Interviewer: The target is a YkuD domain-containing protein from Weeksellaceae, possibly just one domain of it.

Target sequence: MGKHFSILFLFCWFAFSFGQIGKDRLLEIEKFIQKEKYNSDLAIFIDFRIPSNKNRFFLYSFKRQRILEKGLVAHGAGSEKAHSSTLIFSNTENSYQSSLGKYEIGKSYSGAFGKSYRLKGLDATNNKAMKRAIVLHPYGCVPDEETSKPICLSLGCPMVSQNFFNTVARYIDASNKIIIMYAYY

Starting binder: MSYRDYSPEQEKVFKELLKKLRKEMKKAKKLIANGDYEDIENVKKLDAVKAKSTEEFNERMEAFDK

Predicted starting complex, target first:
Amino acid sequence: MGKHFSILFLFCWFAFSFGQIGKDRLLEIEKFIQKEKYNSDLAIFIDFRIPSNKNRFFLYSFKRQRILEKGLVAHGAGSEKAHSSTLIFSNTENSYQSSLGKYEIGKSYSGAFGKSYRLKGLDATNNKAMKRAIVLHPYGCVPDEETSKPICLSLGCPMVSQNFFNTVARYIDASNKIIIMYAYY
Amino acid sequence: MSYRDYSPEQEKVFKELLKKLRKEMKKAKKLIANGDYEDIENVKKLDAVKAKSTEEFNERMEAFDK
């Protein structure tokens, strides 16, 4: 009962951690971050197929092959359409829709939301991020813990809780190289 | 089925708010010098408009029961 039961329990825990991010997504980013300018260990994955009230922002370590931090992230109000449970995404100015693709997490700055990170979109689907003022920022309406109903809405930015932002910021600020954030659906 | 359960009244307010906020963002963008969106001071200006809009949108939508 003891050691065999404990070993199986630990194995299931690790398997669940690996299963939260698709293997194809991990492989794609692992190849992409081999470029000199990028952090080759850490990347962020946002899975918008996961409901907004469940952890769907994942800070992943390729060296450790596991998720280091996970949390809630709000999507843009324009991504929700009446009478549809499916989210819509675009690179369109003033759509207030979230954009899919790879982002470079750029310099931090202090703005109206407090500390925030600029985001540079690398794909045709998000390359207007700077023009759209899409940034990674905190906002108090985002809870720290999962909820039973969809959370508050941003106006297109990946928006997180203040406590989760502080956690993620420690990793970003400690990195001498650019961390990639990959939003997908 | 909807992503979240809005009444028809809430859906109308949702759409009207987004239209209003789009107009305000367009005005703000016209005021940005040289249109250089890589300039951090321009990012901060848009950030201020976006923060006010985010607050207004979520407060107004939270005022509905649900």

Designer: All structures and binding changes here come from a prediction model, with nothing measured in the lab.

Interviewer: What happens with S2→I and K50→M in the binder?

Designer: The result is a better predicted binder and becomes the parent sequence. In the opening loop, I2 trades serine's hydrogen bond to the target's H83 backbone for packing against H83 and S84. In helix 2, M50 keeps target L155 but gives up F113 and a hydrogen bond to the A133 backbone. An uncharged chain may suit that greasy patch, though either substitution could be responsible.

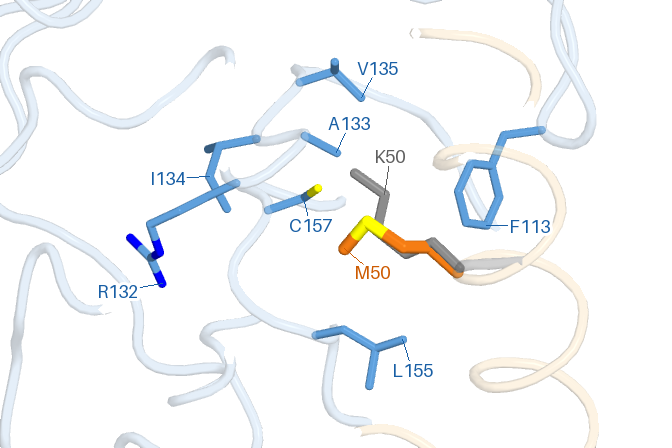
K50→M near target F113, A133 and L155, with the old side chain gray, the new one orange and target residues blue. Throughout, dashed lines are the polar contacts of just the one model drawn; only those that persist from model to model count as bonds in the text.

Interviewer: And Y37→L with K44→Y?

Designer: By the model, this design is far less likely to bind. The loop residue Y37 lies against target M130 and K131. Leucine keeps K131 and adds a backbone hydrogen bond to R118, but loses M130. Y44 packs against target Y109, which lysine only grazed, so fresh contacts do not rescue the pair.

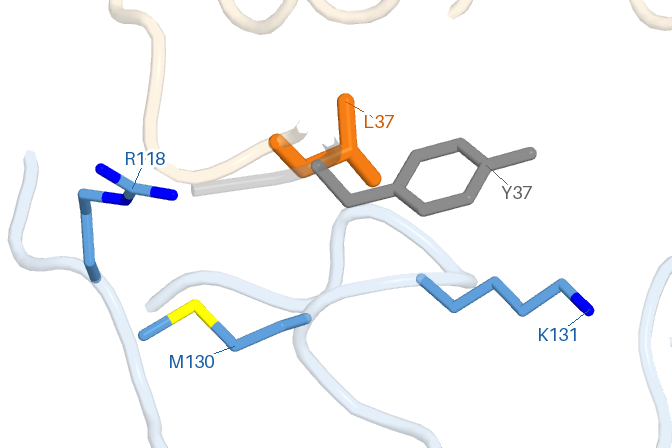
Y37→L beside target R118, M130 and K131.

Interviewer: What about M1→H and Y3→F?

Designer: That gives a poorer predicted binder. Y3 hydrogen-bonds to the target's S52 backbone and nestles among H75, E80, S85, L87 and P150. Phenylalanine retains only S85, suggesting that the hydroxyl helps seat the ring. However, H1 also gives up methionine's packing on target P51, N53, K149 and P150.

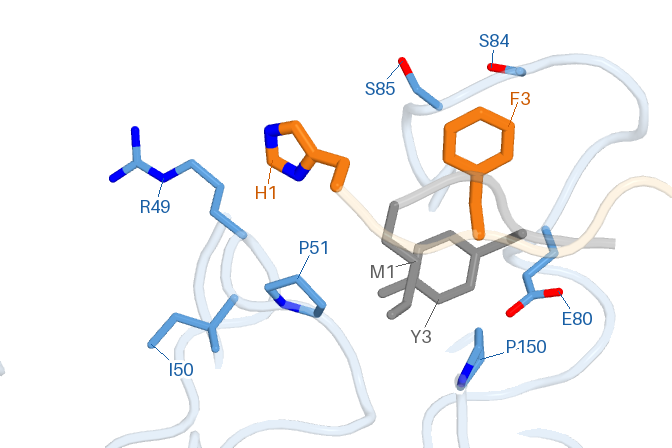
Y3→F and M1→H, with target P51, E80, S85 and P150 among the residues drawn.

Interviewer: How do I2→L and L21→D fare?

Designer: The design is about as likely to bind, by the model, so the parent sequence stays. L2 keeps target S84 but leaves H83. In helix 1, D21 loses target L155 while still packing against Y96 and hydrogen-bonding to it. That polar partner may explain why a charge is tolerated.

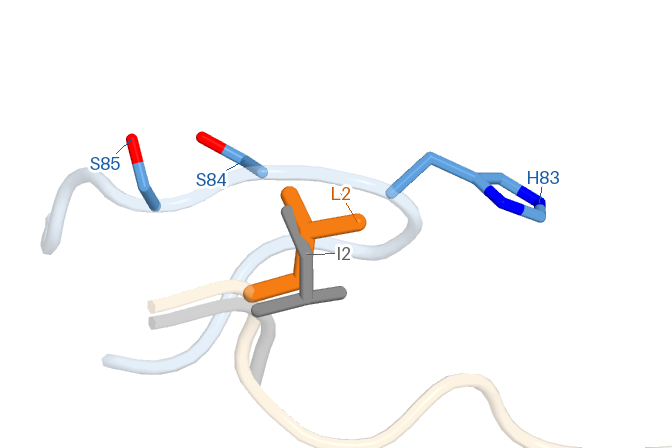
I2→L beside target H83, S84 and S85.

Interviewer: Suppose we take R4→K and F57→N.

Designer: It is a much poorer predicted binder. The model cannot place it with confidence, so its contacts are unknown. In the parent sequence, R4 lies along target E80, K81 and A82, and F57 in helix 2 covers target A77 and L153. A small amide would plausibly cover those nonpolar residues badly.

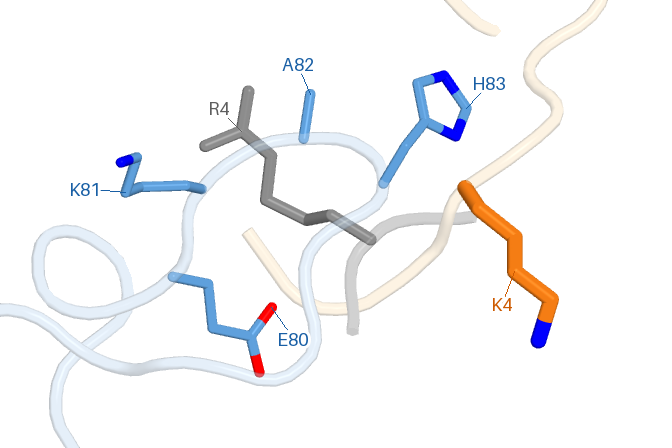
R4→K, laid onto the parent sequence's pose, near target E80, K81, A82 and H83.

Interviewer: And R4→K paired with S53→M?

Designer: This one is less likely to bind, by the model. K4 moves to target S84 and S85, losing arginine's hydrogen bonds to the E80 and H83 backbones. Binder position 53 only brushes target L155 with either side chain, so I suspect positive charge alone cannot replace arginine. The milder drop also suggests that F57→N added to the previous loss.

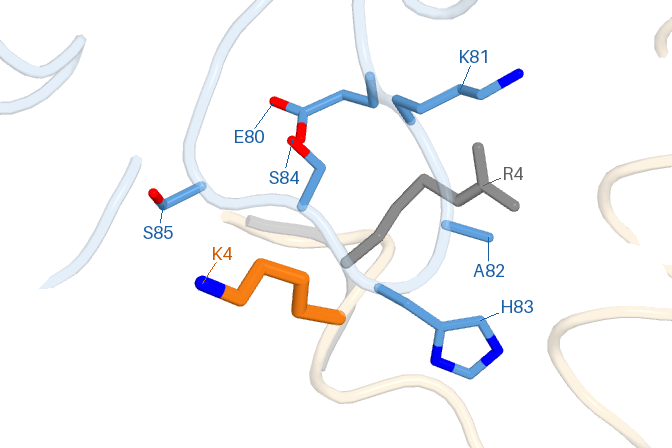
R4→K alongside the target stretch from E80 to S85.

Interviewer: What do E11→R and E38→R do?

Designer: They make a poorer predicted binder. R11 in helix 1 packs more closely on target A82, and R38 keeps the contact with M130 and the backbone hydrogen bond to R118. Binder M1, though, loses several partners. A positive charge near target R118 may be unfavorable, but the local contacts don't explain the result.

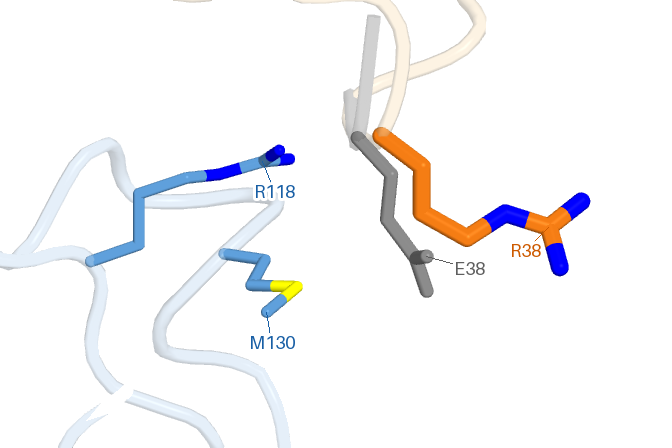
E38→R near target R118 and M130.

Interviewer: How about Y3→S with E38→Y?

Designer: The model rates this design less likely to bind. Serine hydrogen-bonds to the target's S84 backbone but loses all of tyrosine's packing, so a hydroxyl without the ring seems insufficient. Y38 adds packing on target R118, yet the pair still falls short.

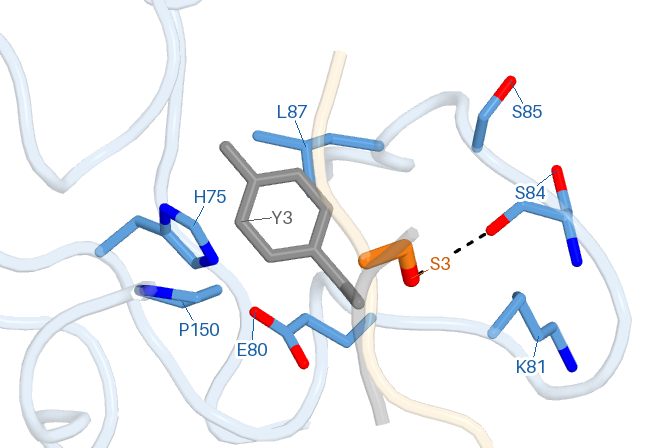
Y3→S among target residues including H75, E80, S84, L87 and P150.

Interviewer: What comes of L21→K and M50→F?

Designer: A poorer predicted binder comes out. F50 reaches target Y96, F113 and A133 as well as L155, while K21 keeps Y96 and loses L155. Aspartate lost that same contact with little apparent cost, so the ring's bulk or lysine's charge may be the trouble. The pair doesn't separate them.

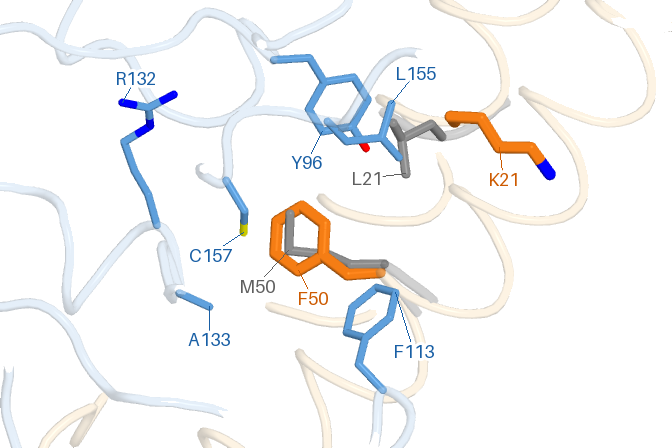
M50→F and L21→K near target Y96, F113, A133 and L155.

Interviewer: And F14→L together with F57→K?

Designer: The design is much less likely to bind, by the model, and no reliable placement emerges. Both phenylalanines, one from each helix, rest on target A77 in the parent sequence. Shrinking one and charging the other probably disrupts a shared hydrophobic patch.

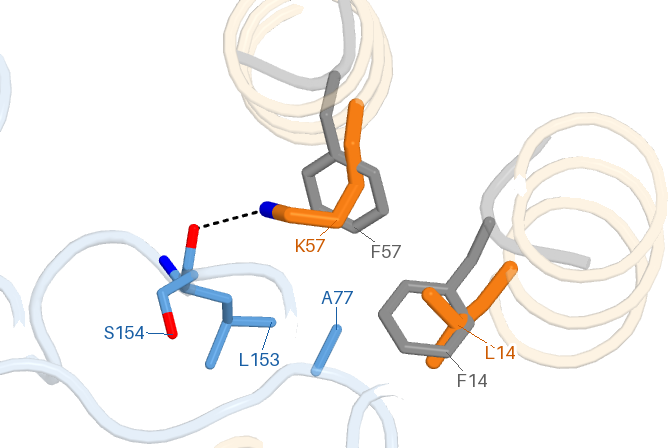
F57→K and F14→L by target A77, L153 and S154.

Interviewer: What about G35→E and F57→L?

Designer: This design is more likely to bind, by the model, and both substitutions enter the parent sequence. L57 keeps target L153 and exchanges A77 for L155, while binder Y6 gains a backbone hydrogen bond to target H83. Leucine may fit well against those two leucines. Loop position 35 has no lasting target contact either way, but an indirect contribution is possible.

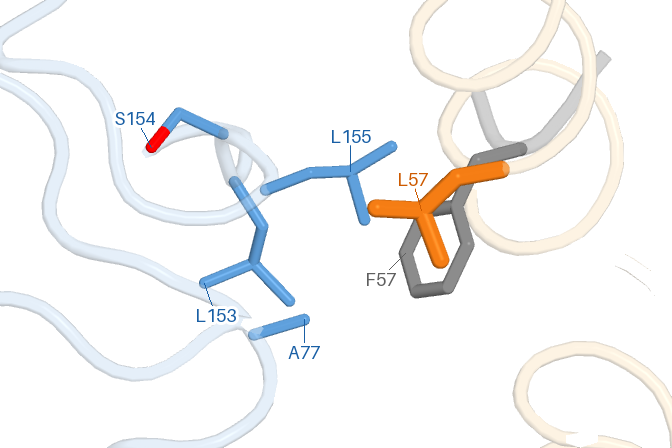
F57→L near target A77, L153 and L155.

Interviewer: Where do Y6→H and I40→F lead?

Designer: They lead to a poorer predicted binder. H6 preserves the hydrogen bond to target H83, which uses the binder's backbone. In helix 2, I40 packs on target Y109, whereas F40 contacts R118 instead, and binder M1 loses packing too. The ring may be a worse fit beside Y109.

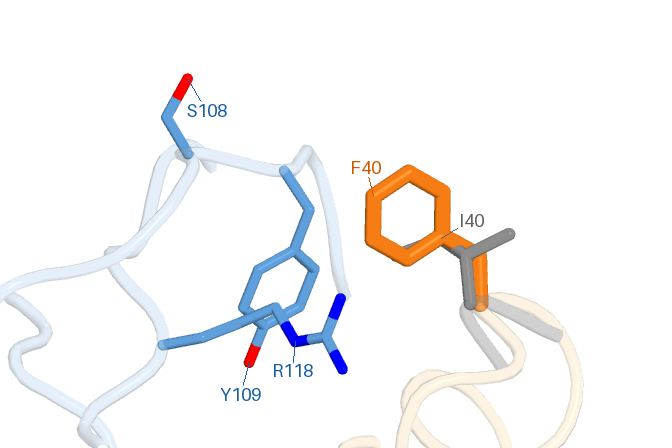
I40→F near target S108, Y109 and R118.

Interviewer: And R4→M with L46→I?

Designer: Binding is less likely, by the model. I46 touches target A133 just as leucine did. M4 only skims target H83, losing arginine's hydrogen bonds and its packing from E80 to A82. As with lysine, a long chain seems insufficient without arginine's branched, hydrogen-bonding tip.

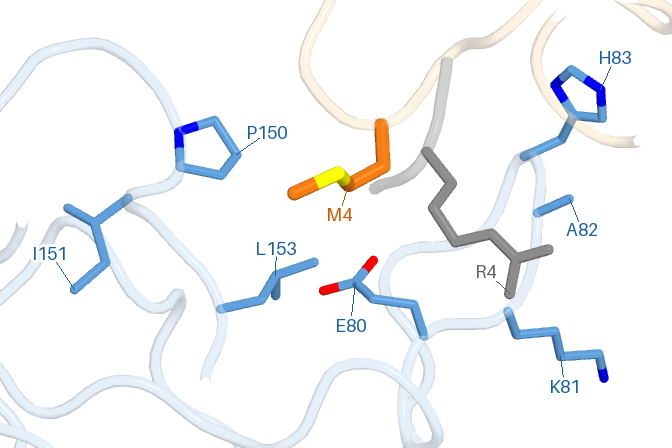
R4→M with target residues including E80, K81, A82 and H83.

Interviewer: How does the binder take Y37→N and L57→N?

Designer: It becomes a far poorer predicted binder. N37 comes away from target M130 and K131, and N57 only grazes A77 and L153 where leucine packed on L153 and L155. Both amides probably offer too little nonpolar surface, though their shares of the loss are unknown.

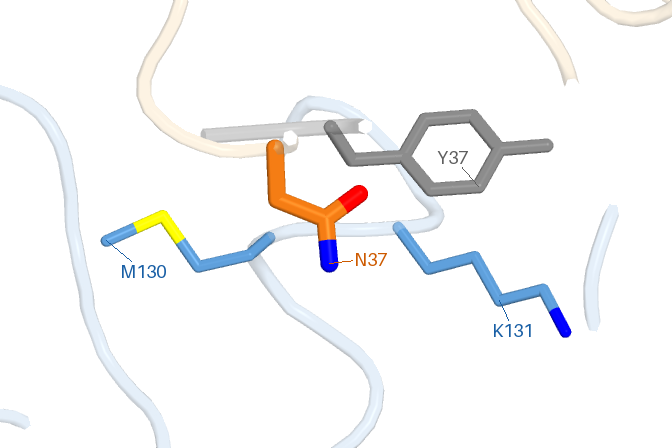
Y37→N beside target M130 and K131.

Interviewer: What about V43→A and E55→M, both in helix 2?

Designer: The result is an equally good predicted binder, roughly, and the parent sequence stands. A43 loses valine's contact with target Y109, but binder K44 now packs there, perhaps compensating. Position 55 hardly reaches target Y139 with either side chain.

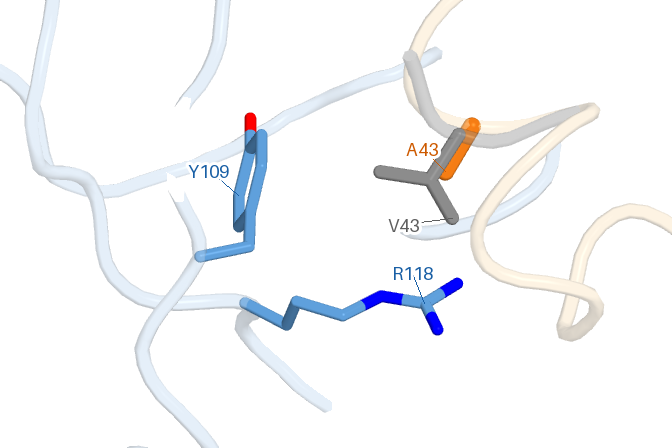
V43→A near target Y109 and R118.

Interviewer: And Y3→Q with Y37→Q?

Designer: The model makes this one less likely to bind. Q3 keeps only target S85, and Q37 keeps K131 without M130. Glutamine apparently cannot reproduce tyrosine's broad packing. Binder R4 forms a salt bridge with target E80, but that also appeared in earlier poorer designs, so it is no sure sign of improvement.

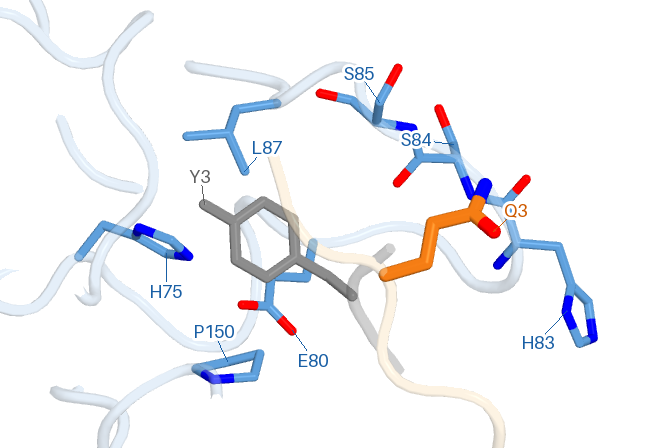
Y3→Q among target residues including H75, E80, S85, L87 and P150.

Interviewer: What happens with L18→Y and N58→Q?

Designer: It is neither a better nor a poorer predicted binder, so neither substitution is kept. Y18 packs on target Y96, which leucine only brushed. Q58 keeps the hydrogen bond to the target's L153 backbone and adds contact with Y139. Small losses in the binder's opening loop may offset these gains.

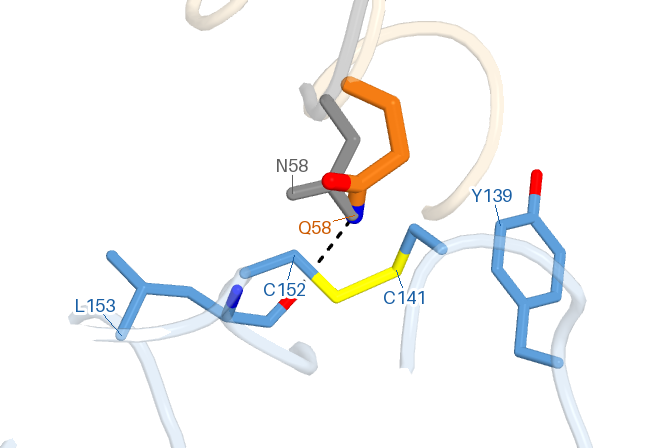
N58→Q near target Y139, C141, C152 and L153.

Interviewer: Which design is best overall?

Designer: The one carrying S2→I, K50→M, G35→E and F57→L. It is a better predicted binder than the start, and the model is confident in its interface.

Final sequence: MIYRDYSPEQEKVFKELLKKLRKEMKKAKKLIANEDYEDIENVKKLDAVMAKSTEELNERMEAFDK

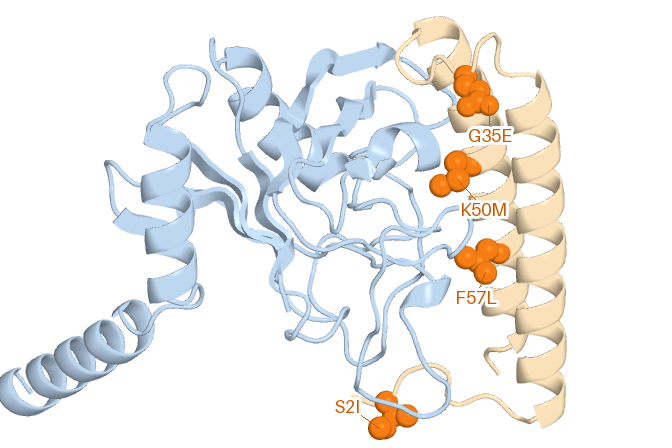
The final complex, with the target pale blue, the binder pale orange and side chains differing from the start as orange spheres.

Interviewer: So what does this target want from a binder?

Designer: Substitutions came in pairs, so single positions are inferences. The predictions favor an opening loop with M1 against target P51 and P150, a nonpolar residue at 2, Y3 supplying both ring and hydroxyl, and R4 along target E80 to A82. They favor Y37 over target M130 and K131, and hydrophobic side chains on the helices: F14 at target A77, I40 at Y109, M50 at L155 and L57 at L153 and L155.

Binder positions 18, 43, 55 and 58 look more forgiving, and 21 accepts aspartate. The predictions argue against polar or charged residues at 57, against replacing Y3, R4 or Y37, and more tentatively against bulky rings at 40 and 50.